Mutating an antibody Fv against a bacterial DUF3892 domain-containing protein

Target, a DUF3892 domain-containing protein (possibly one domain of it): MADARVTCISKPNPQSPHEHITHLGNPAADWMWTREQVIQSIDAKTNTFYVLDPSTGKRADIGVVRDAGKAPYLRTHADGRWNNNLLALNQCPL

Starting antibody Fv: VH: EVQLQQFGAELVKPGASVKISCKASGYTFTDYNMDWVKQSHGKSLEWIGDIDPVDGDTVYNQKFKGKATLTVDKSSSTAYMELRSLTSEDTAIYYCARKKGSGLDHWGQGTSVTVSS VL: DIVMTQSPSSLSVSAGEKVTMSCKSSQSIYEDIPQSDLLAWYQQKPGQPPKLLISGASKRQSGVPDRFTGSGSGTDFTLTISSVQAEDLAVYYCQNNKDRRGTFGAGTKLELK

The two are predicted to dock like this:
């Protein structure tokens, strides 16, 4: 089981919410996965994913948000709370 | 474009310490771990350790624990290695190198450390 | 720590010949992220720092000639030079990078006759 730092995301535009993130990756570690691949890995407990918070230097873990009747999506959380650290990441390279 | 700049030479006495630097440019310093590698004259490469520049977290080759200390200064994009209690066995060229995926994709030119009495 | 064993320690060949060298790890160096064997090959020419040739066991770096091929998986890895040229005189090192620990093999020295 790897514990993977995420440093980039892909979304259609800068204002896109968490639900529109399509990819997560780390170019320095040579990977970029679809949201579905990351969700599947979290659900199967094969890997864990996180970002480092630039304001505090602290870790925020990535979890799966499942709202009734909607597609699952990814979001970061720390100290028992969801946060927006995932949205702050740079766009993944093409 | 990616550059890792090291000074070329240090002459030091046995028992002393030396701190060598590696200034990075041409990329986002905090996105990539920095590795340090020793090469004695005519010998193979020895991996010393790796440092995560975001939080200063380190992994060391067991052979170099107590010998080498890796640090970073994020504000100057500079990595440092301090070698303590120098002996003649520490005489070598010391490289910094950027870790990308499974390899070290950019290397400094090396700092030659000579330990003599 | 994972031990990397390279063989042979040296090779002497003529220009144009095919060269194969071996790197074996003491345990698997595969990681689920990025779903590859974390093996790198380096070329070091006299008086120079090493140059990364191949990462992920088989991915050639930008600017590395097609004659360099990395192959293998698990614990057994091979670097092949399909037609050796004069500028390929160097020592070749393999390195694992599993778990952030970047141990090197002892190297294979390539000499031209």
């Amino acid at each position: 089981m790897a514990d993977a730092r995420v440093t980039c995301i892909s979304k259609p535009n800068p204002q896109s919410p968490h639900e529109h993130i399509t990819h997560l990756g780390n170019p320095a570690a040579d990977w970029m996965w679809t949201r579905e691949q990351v969700i599947q890995s979290i659900d199967a407990k094969t890997n864990t994913f996180y970002v480092l918070d630039p304001s505090t230097g602290k870790r925020a873990d990535i979890g799966v948000v499942r709202d009734a009747g909607k597609a699952p999506y990814l979001r970061t959380h720390a100290d028992g709370r969801w946060n927006n650290n995932l949205l702050a990441l740079n766009q993944c390279p093409l | 474009e990616v550059q890792l700049q090291q000074f070329g030479a240090e002459l030091v006495k046995p028992g002393a310490s030396v701190k060598i630097s590696c200034k990075a440019s041409g990329y986002t310093f905090t996105d990539y771990n920095m590795d340090w590698v020793k090469q004695s004259h005519g010998k193979s490469l020895e991996w010393i350790g790796d440092i995560d520049p975001v939080d200063g977290d380190t992994v060391y080759n067991q052979k170099f624990k107590g010998k080498a200390t890796l640090t970073v200064d994020k504000s100057s994009s500079t990595a440092y290695m301090e070698l303590r209690s120098l002996t003649s066995e520490d005489t070598a060229i010391y490289y910094c190198a950027r870790k990308k995926g499974s390899g070290l994709d950019h290397w400094g030119q090396g700092t030659s450390v000579t330990v003599s009495s | 720590d994972i031990v990397m064993t390279q063989s042979p320690s040296s090779l002497s060949v003529s220009a144009g010949e095919k060269v194969t060298m071996s790197c074996k790890s003491s345990q698997s160096i595969y990681e689920d992220i990025p779903q590859s064997d974390l093996l790198a090959w380096y070329q070091q020419k006299p008086g120079q720092p090493p140059k990364l040739l191949i990462s992920g066991a088989s991915k050639r770096q930008s600017g590395v000639p097609d004659r360099f091929t990395g192959s293998g998986s698990g614990t057994d890895f091979t670097l092949t030079i399909s037609s050796v040229q004069a500028e390929d005189l160097a020592v070749y090192y393999c390195q694992n990078n599993k778990d952030r620990r970047g141990t090197f093999g002892a190297g294979t020295k390539l000499e031209l006759k």

All structures and binding effects here are computed from modelled interfaces, not measured.

1. With L:I33->L, the binder is expected to bind about as tightly as the starting design, which remains the current lead. (H: and L: mark the binder's heavy and light chains, unprefixed residues are the target's, and each chain is numbered sequentially.) In CDR-L1, isoleucine lies against W31, W33, N47 and F49. Leucine keeps only the tryptophans, while L:D32 gains a hydrogen bond to N47. A similarly sized aliphatic side chain seems to serve this largely aromatic patch equally well.

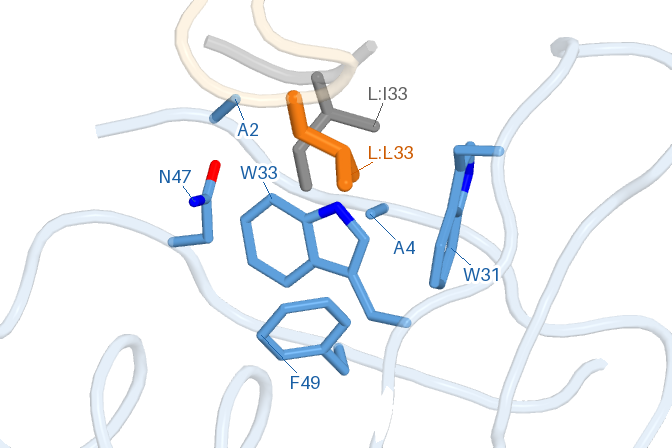
L:I33->L beside A2, A4, W31, W33, N47 and F49, with the old side chain gray, the new one orange and target residues blue. Throughout, dashed lines are the polar contacts of just the one model drawn; only those that persist from model to model count as bonds in the text.

2. With H:V54->Q and H:G101->V, predicted affinity falls sharply. In the lead, the CDR-H2 valine rests on L52, and the CDR-H3 glycine makes a backbone-to-backbone hydrogen bond with A28. The candidate cannot be placed reliably on the target. Either a polar group beside L52 or added bulk beside A28 could be responsible.

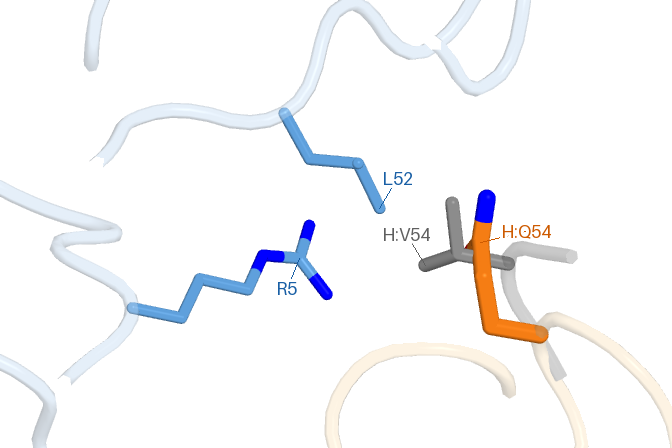
H:V54->Q with target residues R5 and L52.

3. The L:D32->E candidate is modelled as roughly on par with the lead and is not kept. Both acids only graze W33 and N47, although neighbouring L:I33 now also reaches A4. A longer side chain with the same charge apparently matters little at this peripheral CDR-L1 position.

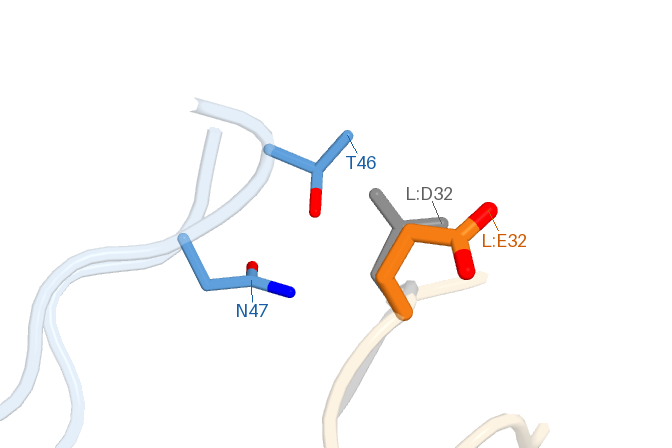
L:D32->E with target residues T46 and N47.

4. For predicted binding, H:S102->N is strongly detrimental. This CDR-H3 serine only brushes D30, yet with asparagine no dependable binding arrangement emerges. So light a contact does not explain the loss; the small residue may instead matter to the loop's shape.

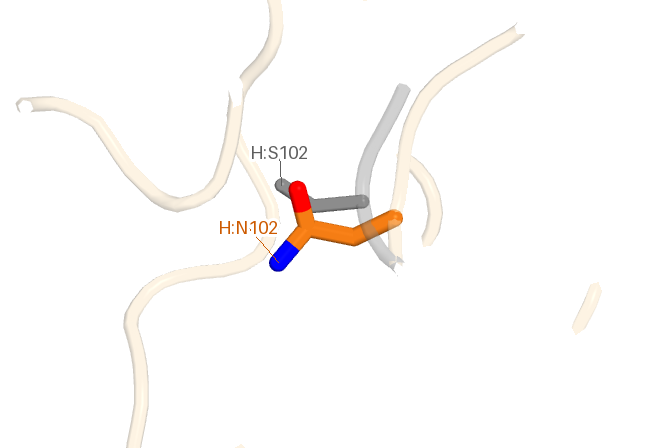
H:S102->N, with no target residue close enough to be drawn.

5. The H:D52->E variant gains substantially in predicted affinity and becomes the current lead. The CDR-H2 aspartate has no consistent target contact, and glutamate only just reaches R5 and L52. The larger changes are nearby: H:D31 forms a salt bridge with R5 and lies against T7, while H:V54 also meets R5. The longer acid probably helps settle the heavy-chain loops around this positively charged arginine.

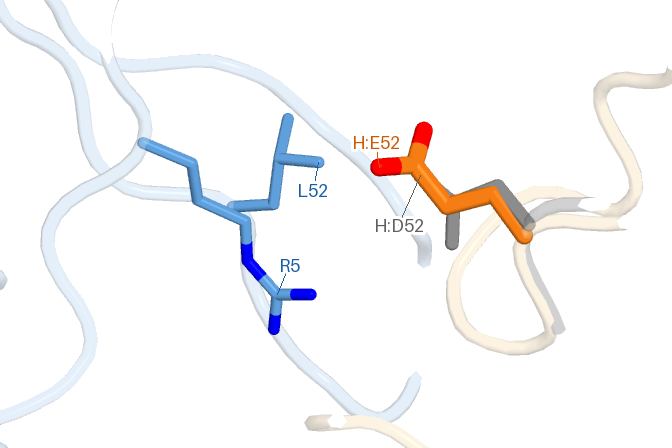
H:D52->E with target residues R5 and L52.

6. With L:I33->W, the binder is expected to bind less tightly than the new lead. Tryptophan touches the same residues that isoleucine now does: A2, A4, W31, W33, N47 and F49. The contacts therefore do not explain the decline. Since leucine was tolerated, the patch may accommodate a medium aliphatic group better than a broad, rigid ring.

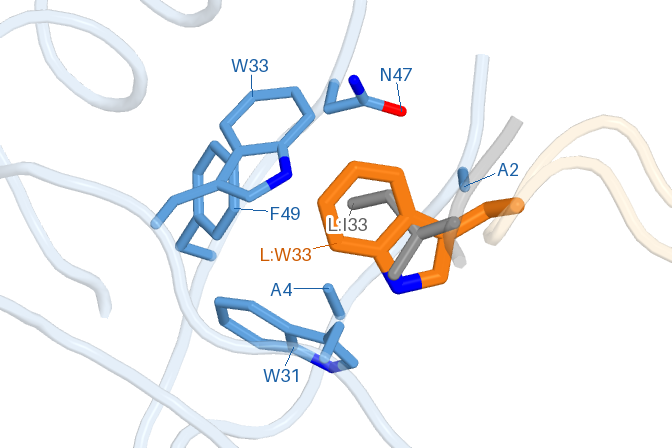
L:I33->W with target residues A2, A4, W31, W33, N47 and F49.

7. With H:D31->E and L:P34->Y, computed affinity falls. In CDR-H1, glutamate gives up aspartate's salt bridge to R5 and its contact with T7, merely skimming R5, A28 and N90. In CDR-L1, tyrosine sits against A29 and W31, which proline only grazed. H:D55 also meets G57, L:D32 hydrogen-bonds to N47, and L:I33 trades its N47 contact for a backbone hydrogen bond to W33. The missing salt bridge may outweigh these additions, but neither mutation is tested alone.

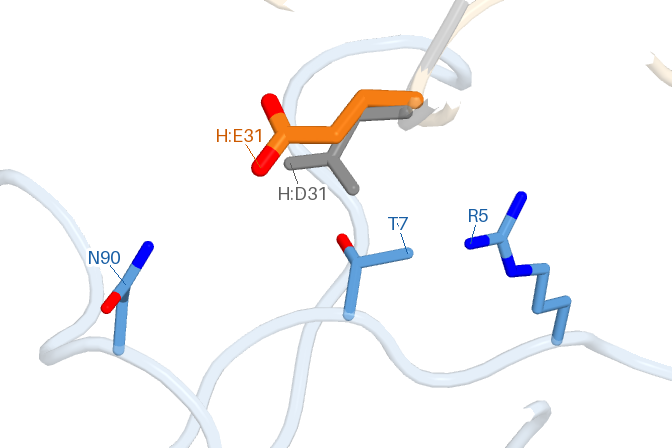
H:D31->E with target residues R5, T7 and N90.

8. The H:D31->Y candidate is predicted to be a far looser binder than the lead. It yields no trustworthy model of the complex. Tyrosine removes the charge that pairs with R5 and brings a ring to the spot where a short side chain met T7; either change could be costly.

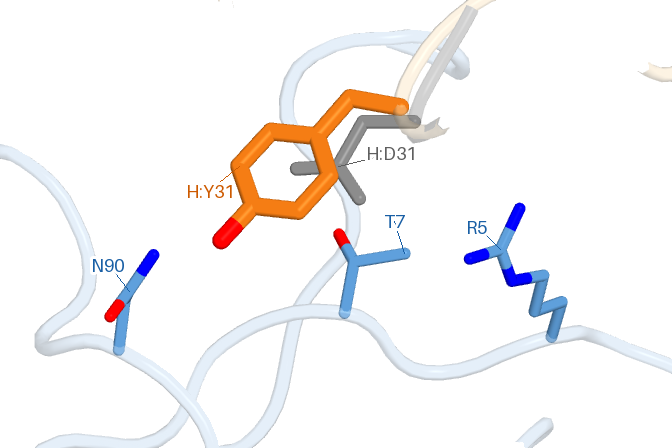
H:D31->Y laid onto the lead's pose, with target residues R5, T7 and N90.

9. For modelled binding, H:D31->W is highly detrimental. Again the binder's position is uncertain. Aromatic rings can stack against arginine, but neither ring tried here substitutes for the salt bridge to R5. Together with the glutamate candidate, this suggests that both charge and short reach matter.

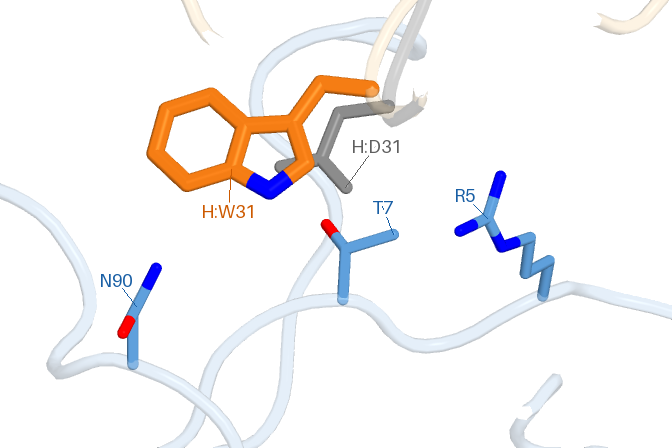
H:D31->W laid onto the lead's pose, with target residues R5, T7 and N90.

10. The variant with H:E52->D and H:K100->R loses much of its predicted affinity. In CDR-H3, arginine retains lysine's contact with A28 and salt bridge to D30, but not its hydrogen bond to the P27 backbone. The restored aspartate still grazes R5 and L52, yet the H:D31 and H:V54 contacts gained in candidate 5 disappear, while L:P34 settles against W31. The reversion could account for much of the loss, so arginine's share is unclear.

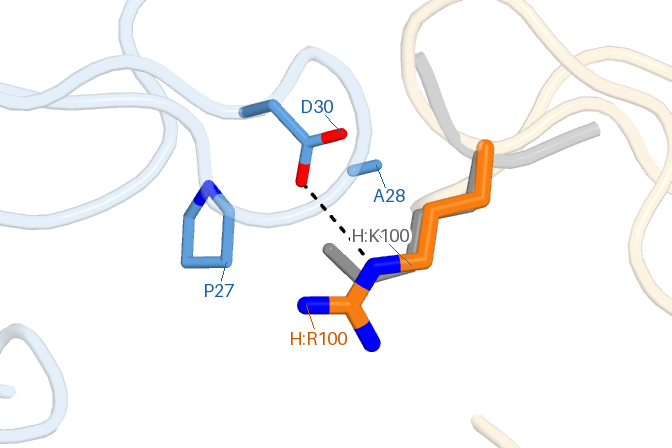
H:K100->R with target residues P27, A28 and D30.

11. With H:V54->I, the binder is expected to bind less tightly. Both side chains lie against R5, L52 and P54. Elsewhere, H:D31 loses T7, and framework residue H:K74 loses a hydrogen bond to the S55 backbone. Valine seems to fit closely enough that one extra carbon shifts its neighbours.

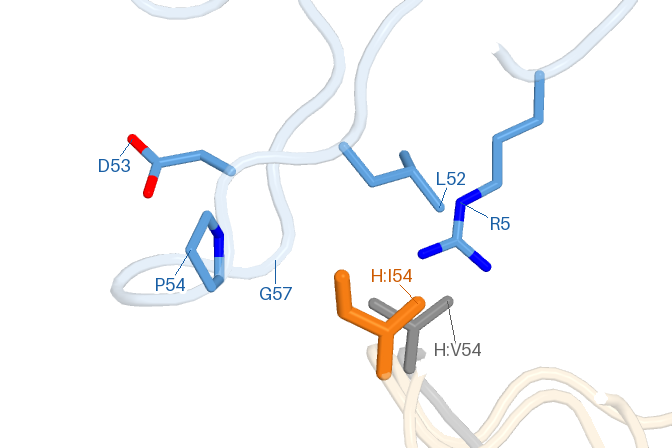
H:V54->I with target residues R5, L52, D53, P54 and G57.

12. With H:G101->H and H:S102->P, predicted affinity drops steeply. Histidine preserves the backbone hydrogen bond to A28 and adds contact with A29, while proline, like serine in this lead, has no lasting target contact. However, H:K100 loses its salt bridge to D30, which pairs with L:K59 instead. Added bulk or a stiffer backbone may rearrange CDR-H3, though the two effects cannot be separated.

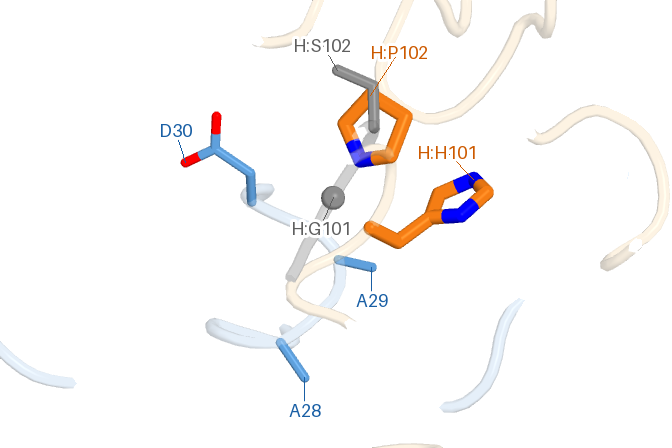
H:G101->H and H:S102->P with target residues A28, A29 and D30.

13. The H:G101->D candidate is modelled as binding far more loosely than the lead. No reliable placement is found, so the fate of the A28 hydrogen bond is unknown. An acid near D30 may be repelled, but the uncharged replacements also fared badly, albeit in double mutants. A shared explanation would be that the loop needs glycine's small size or backbone freedom.

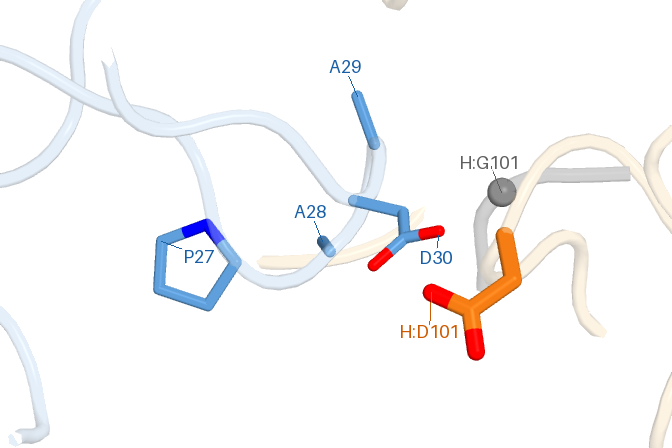
H:G101->D with target residues P27, A28, A29 and D30.

14. For predicted binding, the combination of H:D55->H and L:Q35->K is beneficial, and this candidate becomes the current lead. In CDR-H2, aspartate only skimmed L52 and G57; histidine rests against both and hydrogen-bonds to the G57 backbone. In CDR-L1, lysine lies against W33, which glutamine only brushed. H:T30 gains contact with P54, and L:D32 hydrogen-bonds to N47, while the H:D31 contact with T7, the H:V54 contact with R5 and the H:K74 bond to S55 are lost. A neutral ring plausibly suits L52 better than an acid, and a long cationic side chain suits tryptophan, but the credit belongs to the pair.

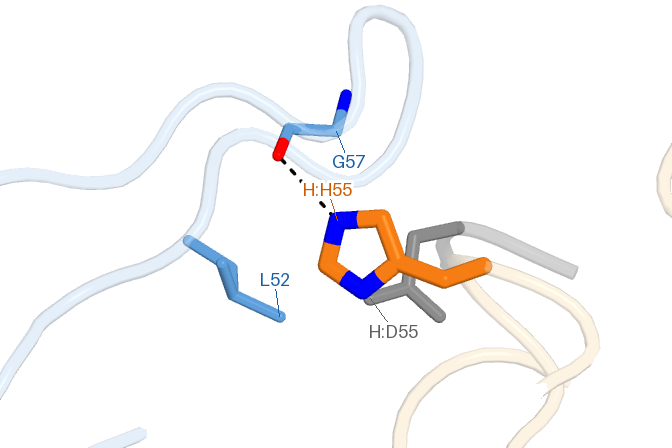
H:D55->H with target residues L52 and G57.

15. The variant with H:Y32->N and H:K100->R suffers a large loss of predicted affinity. In CDR-H1, the smaller asparagine hardly reaches A28, which tyrosine covered. Arginine still touches A28 but loses the P27 hydrogen bond and the D30 salt bridge. L:K59 takes over D30, and H:D31 no longer pairs with R5. Both arginine candidates lack the P27 bond, suggesting that lysine's compact charged tip fits better, although each carries another mutation.

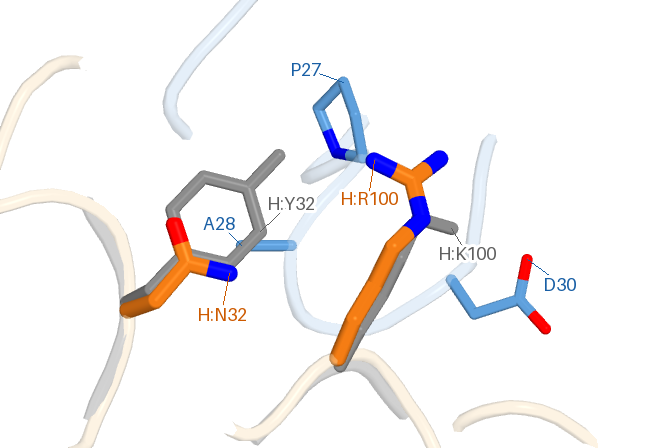
H:K100->R and H:Y32->N with target residues P27, A28 and D30.

16. With L:K35->Y, the binder is expected to bind less tightly. Tyrosine also lies against W33, but L:D32 loses its hydrogen bond to N47. Lysine's flexibility or positive charge may suit the tryptophan ring better. This favors lysine over tyrosine without establishing its share of the gain in candidate 14.

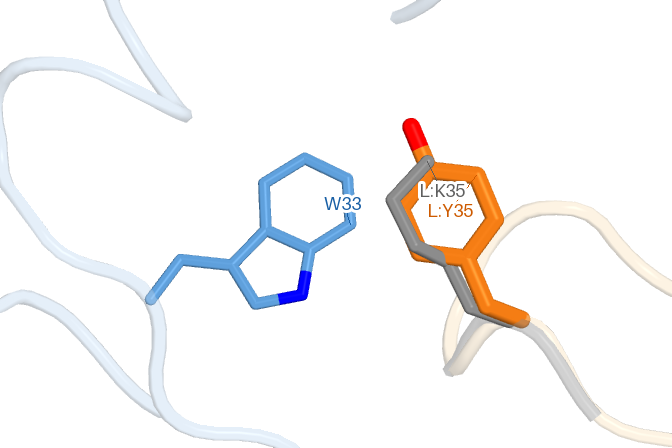
L:K35->Y with target residue W33.

17. With H:S102->Y, computed affinity falls a long way. Tyrosine presses against D30 and hydrogen-bonds to it, where serine made only glancing contact, and L:K59 gains a salt bridge to D30. These added contacts do not explain the loss. As with asparagine and proline, replacing serine may disturb CDR-H3.

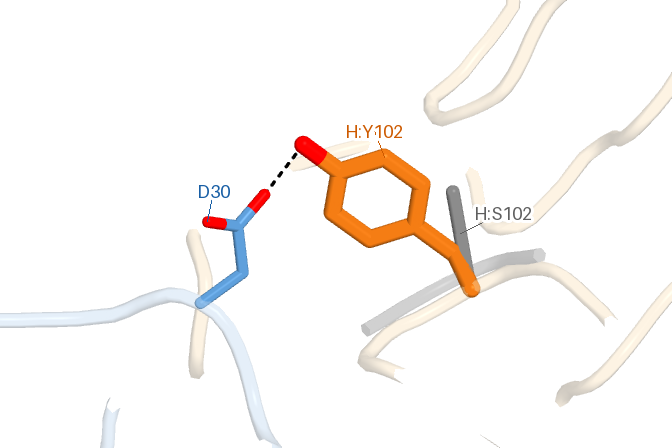
H:S102->Y with target residue D30.

18. The candidate with H:V54->G and L:I33->P is predicted to be much looser than the lead. Its position on the target cannot be modelled with confidence. Glycine removes the side chain that met L52 and P54, while proline shortens the one that met W31, W33, N47 and F49 and constrains its loop. Weakening either hydrophobic contact could contribute.

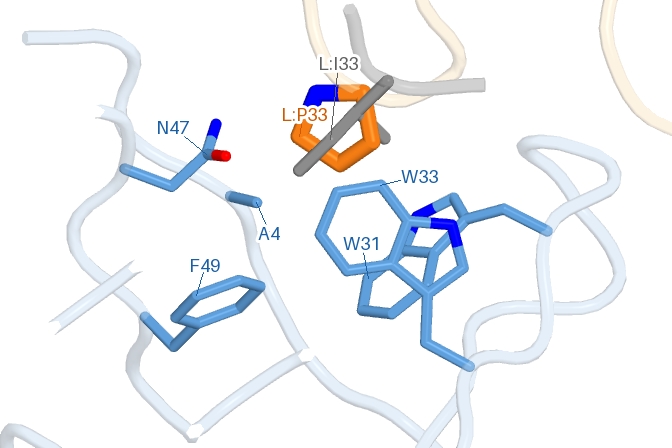
L:I33->P with target residues A4, W31, W33, N47 and F49.

The best design overall is candidate 14, which carries H:D52->E, H:D55->H and L:Q35->K. Its interface is modelled with confidence, and it is predicted to bind far better than the starting design.

Final sequence: VH: EVQLQQFGAELVKPGASVKISCKASGYTFTDYNMDWVKQSHGKSLEWIGDIEPVHGDTVYNQKFKGKATLTVDKSSSTAYMELRSLTSEDTAIYYCARKKGSGLDHWGQGTSVTVSS VL: DIVMTQSPSSLSVSAGEKVTMSCKSSQSIYEDIPKSDLLAWYQQKPGQPPKLLISGASKRQSGVPDRFTGSGSGTDFTLTISSVQAEDLAVYYCQNNKDRRGTFGAGTKLELK

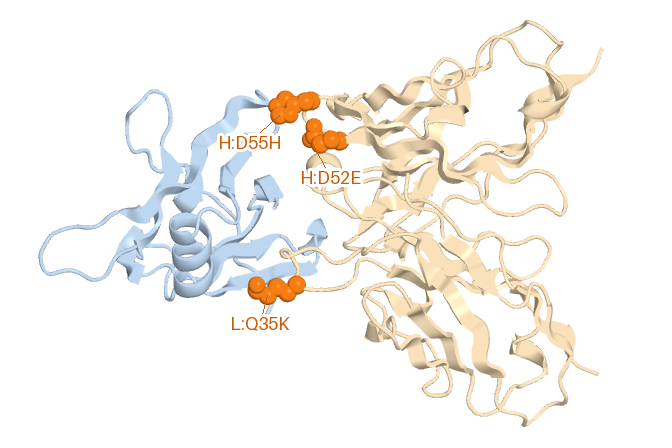
The whole final complex, with the target pale blue, the binder pale orange and side chains that differ from the start as orange spheres.

Around R5, the predictions favor a short acid at H:31 for the salt bridge, glutamate at H:52 in support, and the backbone hydrogen bond from H:T30. Along P27 to D30, they favor retaining H:Y32 against A28, lysine at H:100 to engage both the P27 backbone and D30, glycine at H:101 and serine at H:102.

On the L52, P54 and G57 surface, they favor a compact valine at H:54 beside histidine at H:55, with H:K74 bonding to the P54 backbone. The aromatic patch of W31, W33 and F49 is best served by a medium aliphatic residue at L:33 and lysine at L:35, while L:32 tolerates either acid.

The predictions argue against aromatic residues at H:31, L:33 and L:35, against enlarging H:V54, and against replacing H:G101 or H:S102. Extra contacts elsewhere do not rescue candidates that lose the salt bridge from H:D31 to R5 or from H:K100 to D30.